Editing a nanobody against a bacterial thioredoxin

The target was a thioredoxin from a Candidatus Saccharibacteria bacterium. Its site included loop residues R8 to E12, D39 and T40, a strand running from I33 to E37, and helix residues E18, M21, R25, E42 and M44. All structures were modelled and all binding effects were computed from them, so nothing here was measured.

Target sequence: MKLVILYRPLSEHGSKTEEFMREYRRIYPESKIEVIEIDTREGMAMASLYDVVQYPAILALRTDGSVADIWQGDNFPLMQEVLATTRT

Starting nanobody: QVQLQESGGGLVQAGGSLRLSCTTSGLTFSSATGSWFRQAPGEEREFVGAIYAPGDFTDYADSVKGRFTISRDNAKNTFYLQMNSLKTEDTAVYYCAAAPSRGRSEGPAEIYWGQGTQVTVSS

Here is the predicted structure of the unmutated complex.
């Protein structure tokens, strides 16, 4: 299970996204978070692949690349919600 | 080392115009996002607008749309904020910020901040 963050740094919602990443890493110091900027070729490809239409977006992906969960838009999930998904 | 320096702040009458500059060094400028934030006394810092690399896509807070314009000059490593139709509510310290575009990474963007420049809009 890995966490993928699609967001736009230095945007209106960028600070909340960065606070979320810091807290997640504080709880799981050894976890890998993959961060992809949406205004790049890779970011646009990732958004198309997973039908991401709102930013910021948080994807929990299984080892095989399948989606365990997606959270997108201004309403960030509770940390407990994300942790419950990424533990499994 | 990365440095950002704002200039162009000052006192201006309501309805007037002012252009802020943010000169950068130590940064791969052509691939960096530049952004402006502002903070009035006793308030949280708020987003004003940004110019994103690549493609020079711009975005603005609703409170400044149509009045403020962000641009960049790659030859001078400088971001600009053109402020027109200024209101007393625009009075704040204005900060530029920059982040190199990284595409894919393992954590929050590395953000560099300027020291701020005061803009005061009198009625």
């Amino acid at each position: 299970m890995k966490l993928v963050i699609l967001y736009r740094p230095l945007s209106e919602h960028g600070s909340k996204t960065e606070e979320f990443m810091r807290e997640y890493r504080r709880i799981y110091p050894e976890s890998k978070i993959e961060v992809i900027e949406i205004d790049t070729r890779e970011g646009m490809a990732m958004a198309s692949l997973y039908d991401v239409v709102q930013y910021p977006a948080i994807l929990a992906l299984r080892t095989d690349g399948s989606v365990a969960d997606i959270w997108q838009g201004d309403n960030f999930p509770l940390m407990q919600e994300v942790l419950a998904t990424t533990r499994t | 080392q990365v440095q950002l320096q704002e200039s162009g702040g000052g006192l201006v009458q309501a309805g007037g115009s002012l252009r802020l500059s943010c000169t950068t060094s130590g940064l791969t400028f052509s691939s960096a996002t530049g952004s402006w934030f502002r903070q009035a006394p006793g308030e949280e810092r708020e987003f004003v607008g940004a110019i994103y690399a690549p493609g020079d896509f711009t975005d603005y807070a609703d409170s400044v749309k149509g009045r403020f314009t962000i641009s960049r000059d790659n030859a001078k490593n400088t971001f600009y904020l053109q402020m027109n139709s200024l209101k007393t509510e625009d009075t704040a310290v204005y900060y530029c910020a920059a982040a190199p575009s990284r595409g894919r990474s393992e954590g929050p963007a590395e953000i560099y901040w300027g020291q701020g420049t005061q803009v005061t809009v009198s009625s």

Numbering is sequential along each chain, with no antibody scheme. Edits were always to the binder, and each mutant was compared with the parent, the best design up to then.

The first mutant was T33I+E106T. In CDR1, T33 had packed on target L10, and in CDR3 the backbone of E106 had hydrogen-bonded to target R25. Predicted affinity increased, and this became the parent. I33 covered target P9 as well as L10, T106 kept the backbone bond, and binder Y52 gained a hydrogen bond to the P9 backbone. Isoleucine plausibly suited this nonpolar patch, though neither edit was tested alone.

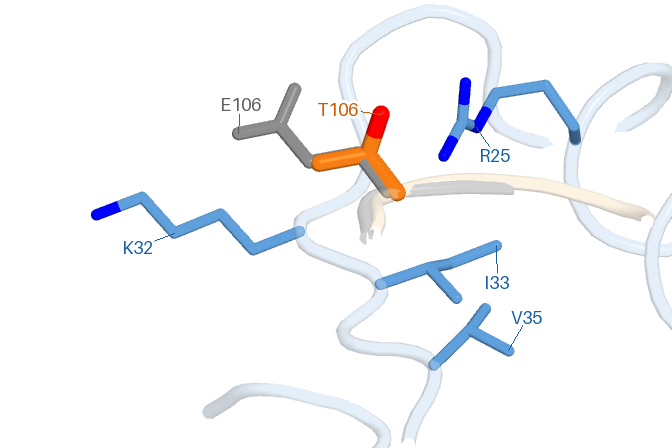
E106T near target R25 and V35, with the old side chain gray, the new one orange and target residues blue. Throughout, dashed lines are the polar contacts of just the one model drawn; the text goes by what most predictions agree on, which may be fewer bonds.

I33M+S105M changed that isoleucine and a CDR3 serine whose backbone paired with target V35. Predicted binding was about the same, and the parent stayed. M33 lost target L10, while M105 kept the pairing and added packing on V35 and E37. The effects may have cancelled.

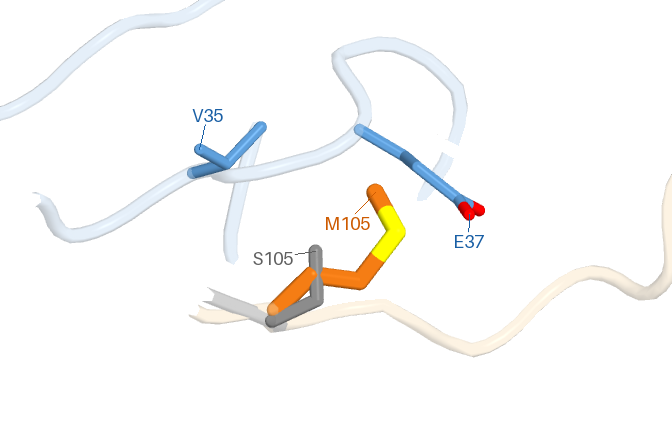
S105M beside target V35 and E37.

In S35Y+D59M, CDR1 residue S35 had packed on target L10 and hydrogen-bonded to its backbone, whereas D59 in CDR2 had only grazed target R8. The calculation strongly disfavored the mutant. It could not be placed with confidence, perhaps because tyrosine left too little room for L10.

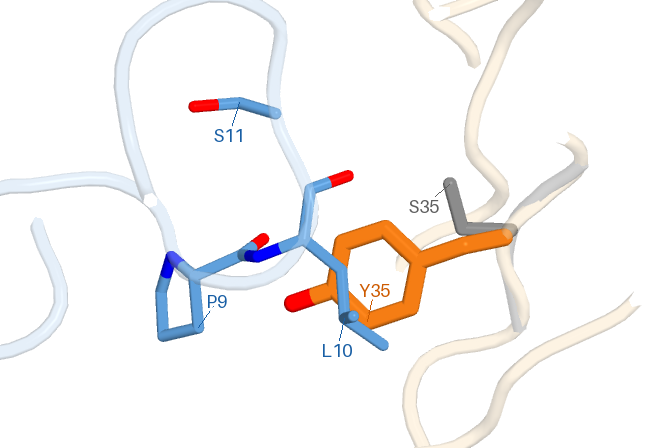
S35Y laid onto the parent's pose, near target P9, L10 and S11.

S101Y+G107V replaced a CDR3 serine hydrogen-bonded to target E37 and a glycine lightly touching target M21 and V35. The result was a predicted loss. Y101 packed on target T40 instead, V107 made only faint contact, and binder A109 lost its backbone bond to target Y7. The loop may have shifted without gaining enough packing in return.

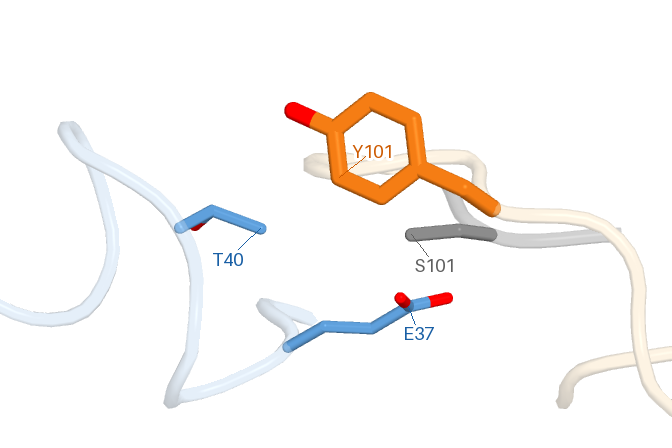
S101Y with target E37 and T40.

S35R+A98Y altered the serine against target L10 and a CDR3 alanine that had brushed the same leucine. Predicted binding was far weaker. No reliable pose emerged, and either large side chain could have crowded the space around L10.

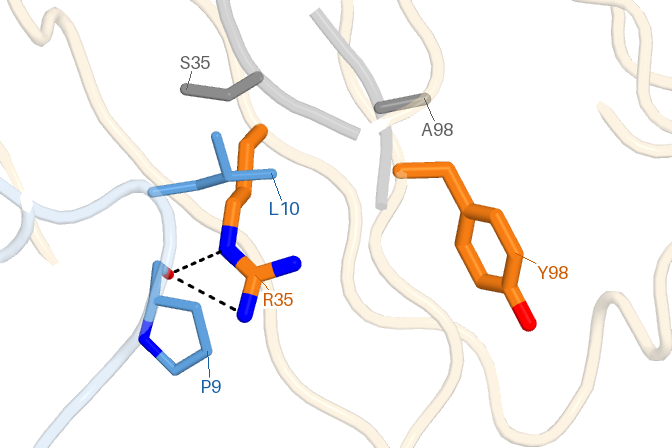
S35R+A98Y near target P9 and L10.

Next came S35N+A50K+A109Q. Besides S35, it changed A50 in CDR2, marginally in contact with target L10, and A109, which had packed on target P9 and bonded to Y7. Predicted affinity decreased sharply. The pose was again uncertain. Every replacement of S35 had now fared this way, suggesting a tight fit there, although other edits always came along.

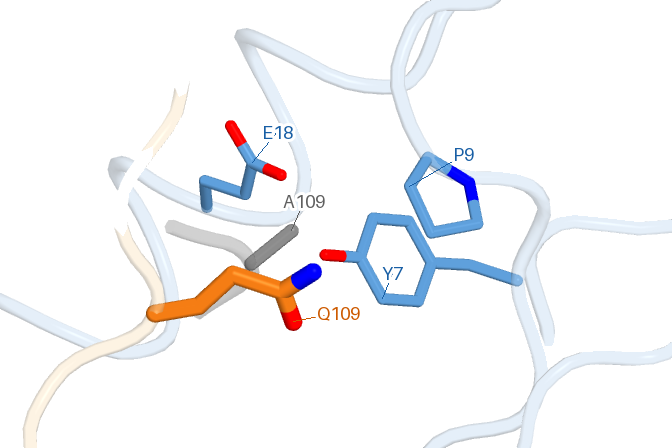
A109Q laid onto the parent's pose, near target Y7, P9 and E18.

G107L+I111V changed the lightly contacting glycine and a CDR3 isoleucine packed on target L10. The calculation showed no clear preference, so the parent was kept. V111 still reached L10, and L107 only skimmed target R25 and V35, leaving the interface much as before.

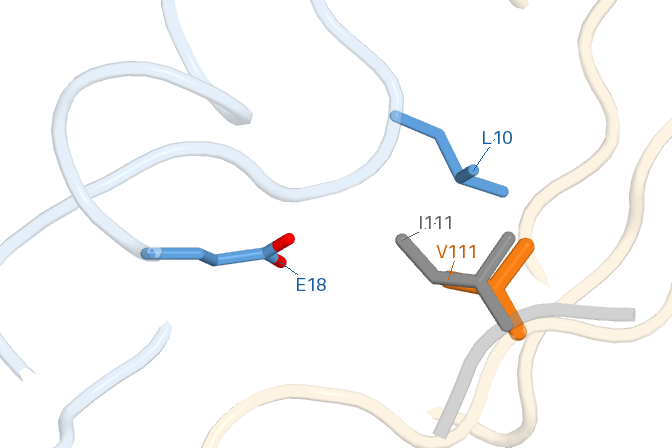
I111V with target L10 and E18.

In F57R+R104N+T106Y, F57 of CDR2 had packed on target R8, R104 of CDR3 had formed a salt bridge with target E34, and T106 had bonded to target R25. The combination was predicted to weaken binding. R57 paired with target D39 but sat near the like-charged R8. N104 lost the salt bridge, Y106 traded R25 for packing on target K32 and E34, and binder Y52 lost its bond to target P9. These costs apparently outweighed the new contacts, including a backbone bond from binder G107 to target I33.

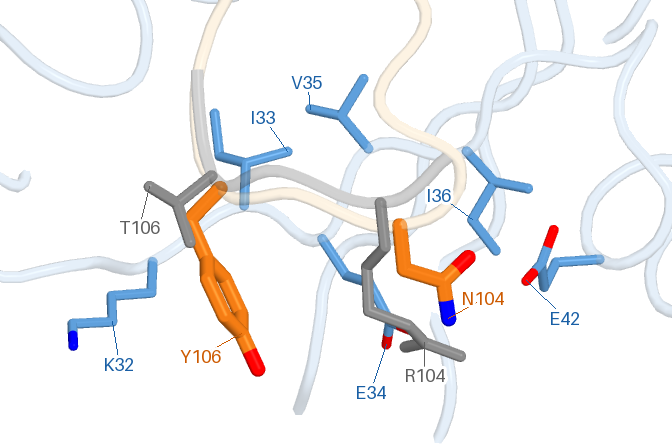
R104N+T106Y along target K32 to I36 and E42.

F57L+R104G also replaced the ring on target R8 and the arginine on target E34. Predicted affinity decreased. L57 hardly reached R8, G104 offered only a backbone bond to target E42, and the bonds from binder Y52 to target P9 and binder G103 to target E37 disappeared. Both the ring and the charge probably mattered, but these mutants could not separate them.

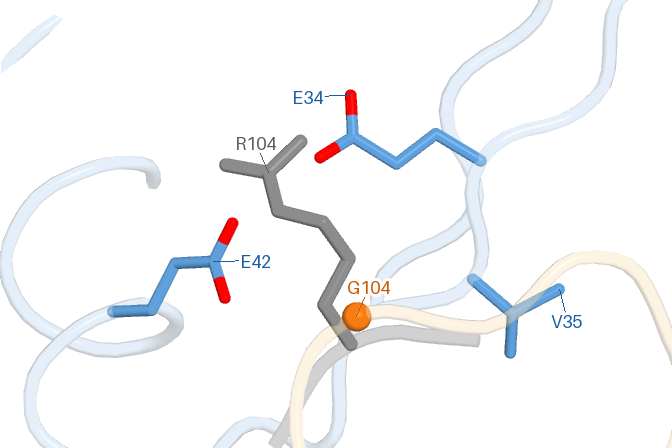
R104G with target E34, V35 and E42.

P54R+G55D changed CDR2 residues that had made no lasting contact with the target. This gave a predicted gain and a new parent. R54 packed on target D39, T40 and M44, despite the nearby positive charge of target R41, while D55 stayed clear. The long arginine probably helped by widening the interface, though D55 might have affected the loop's shape.

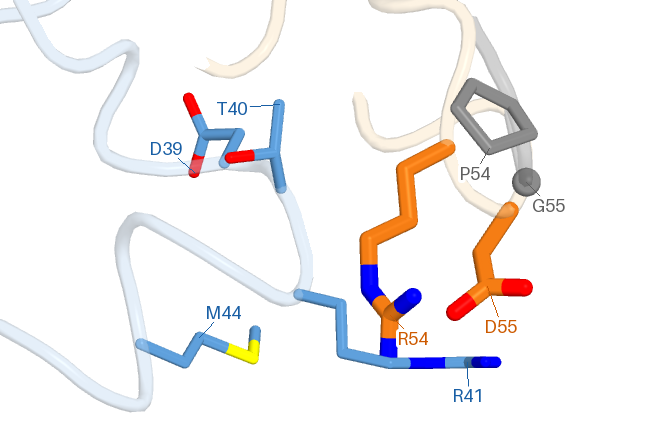
P54R+G55D near target D39, T40, R41 and M44.

In G107Y+A109P, the glycine had grazed target M21, R25 and V35, and the alanine had contacted target Y7 and P9. The calculation favored the mutant, and both edits were carried forward. Y107 packed on R25, which valine and leucine had only brushed. P109 kept P9 but lost the Y7 hydrogen bond. Ring packing and a stiffer loop may have more than compensated.

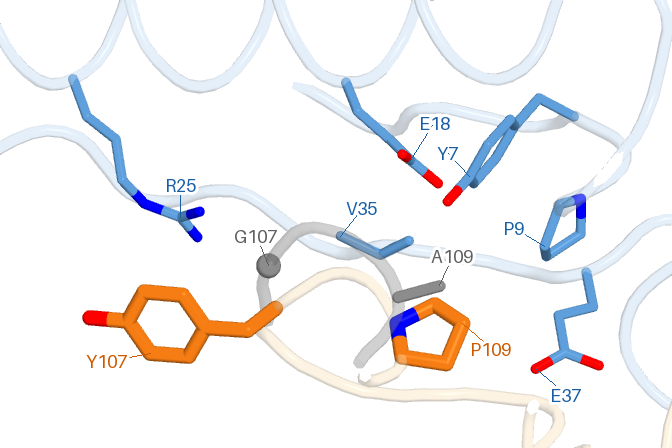
G107Y+A109P near target Y7, P9, R25 and V35.

A50K+F57E replaced the alanine at the edge of target L10 and the phenylalanine then packed on target R8 and D39. A large predicted loss followed. K50 bonded to the target P9 backbone, but E57 made no stable contact. Binder S35 lost its bond to L10, and binder Y52 let go of R8 and P9. Lysine may have disturbed the fit around the target loop, and new bonds from binder Y52 and R54 to D39 did not make up for it.

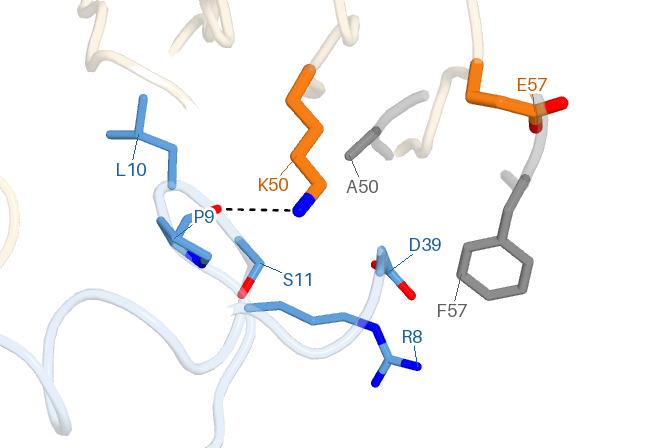
A50K+F57E around target R8 to S11 and D39.

F29I+F57Y+S101T changed a CDR1 residue away from the target, the ring on target R8 and D39, and the serine bonded to target E37. Predicted binding was stronger, making this the parent. I29 remained out of contact, Y57 retained R8, and T101 gave up the hydrogen bond. Binder A99 also left target L10, and binder R104 came near the like-charged target K2. The contacts did not explain the gain.

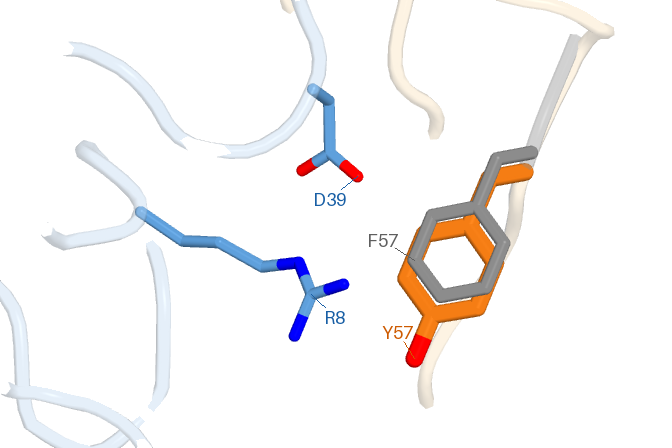
F57Y with target R8 and D39.

I29F+P109L restored phenylalanine at a noncontacting position and replaced the proline packed on target P9. The pair was predicted to weaken binding greatly. L109 touched more of the target, at Y7, P9 and V35, yet binder P108 lost its packing on target E18. Since earlier parents had carried F29, the likelier cause was leucine displacing CDR3.

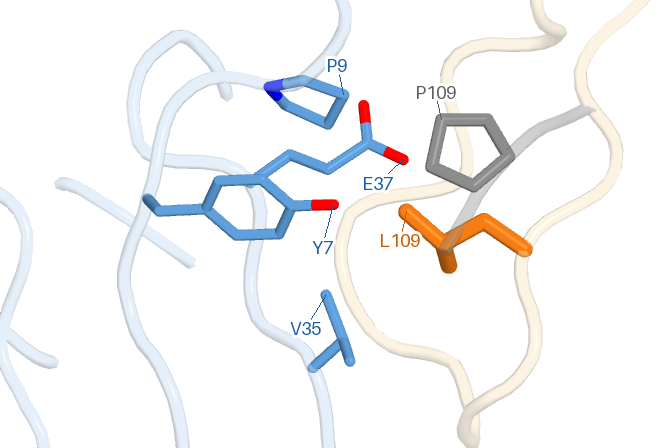
P109L among target Y7, P9, V35 and E37.

In Y52H+R54D, both in CDR2, the tyrosine had packed on target R8 and D39 and bonded to the P9 backbone. The arginine had lain across target D39, T40 and M44. Predicted affinity decreased steeply. H52 kept R8 and bonded to D39 but lost P9, and D54 scarcely touched the target. A short, negative side chain was probably a poor match for the surface around D39.

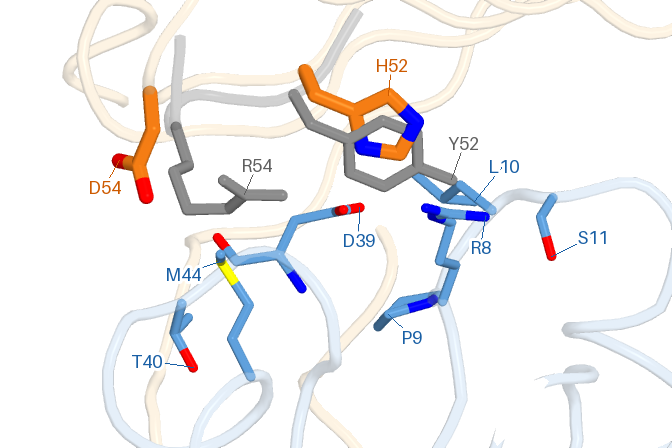
Y52H+R54D near target R8, P9, D39, T40 and M44.

I33D+Y52R+Y57S replaced the isoleucine on target P9 and L10 and both tyrosines on target R8. It was disfavored by the calculation. D33 lay near the acidic target E37 and D39, and S57 lost contact. R52 gained a salt bridge to D39 and bonded to the target loop's backbone, but approached the positive R8. Binder S35 lost its bond to L10, and binder A97 its packing there. Repulsion and lost packing likely outweighed the gains.

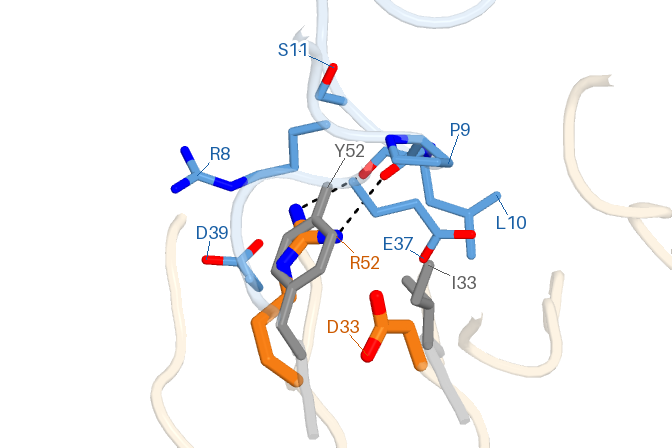
I33D+Y52R near target R8 to S11, E37 and D39.

The best design overall was the F29I+F57Y+S101T mutant, which also carried T33I+E106T, P54R+G55D and G107Y+A109P. Its predicted binding was far stronger than the starting nanobody's, and its modelled interface was confident.

Final nanobody: QVQLQESGGGLVQAGGSLRLSCTTSGLTISSAIGSWFRQAPGEEREFVGAIYARDDYTDYADSVKGRFTISRDNAKNTFYLQMNSLKTEDTAVYYCAAAPTRGRSTYPPEIYWGQGTQVTVSS

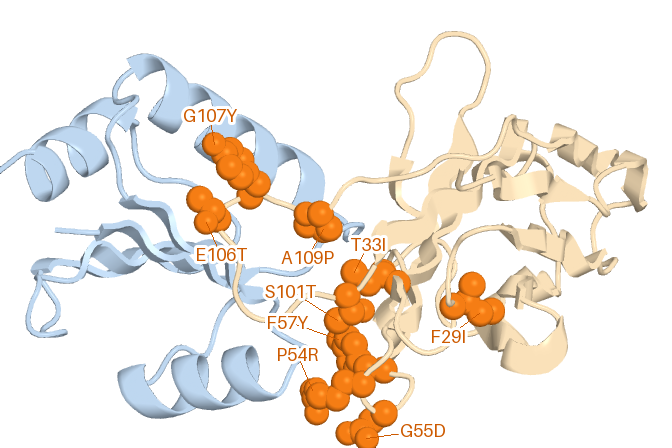
The final complex, with the target pale blue, the binder pale orange and side chains differing from the start as orange spheres.

For this target, the predictions favored enclosing its P9 and L10 with nonpolar binder residues (I33, F37, A97, P109, I111) while keeping a small serine at 35 to bond to the L10 backbone. They favored aromatic rings at 52 and 57 against target R8, and a long arginine at 54 across target D39, T40 and M44. In CDR3, the favored arrangement bonded the backbone of 102, 103 and 105 to target V35 and E37, with R104 facing target E34 and E42, Y107 on target R25, and P108 on target E18 and M21. Because edits came in groups, each preference remained an inference. The predictions argued against larger residues at 35, lysine at 50, leucine at 109, acids at 33, 54 or 57, and trading either ring for arginine beside target R8.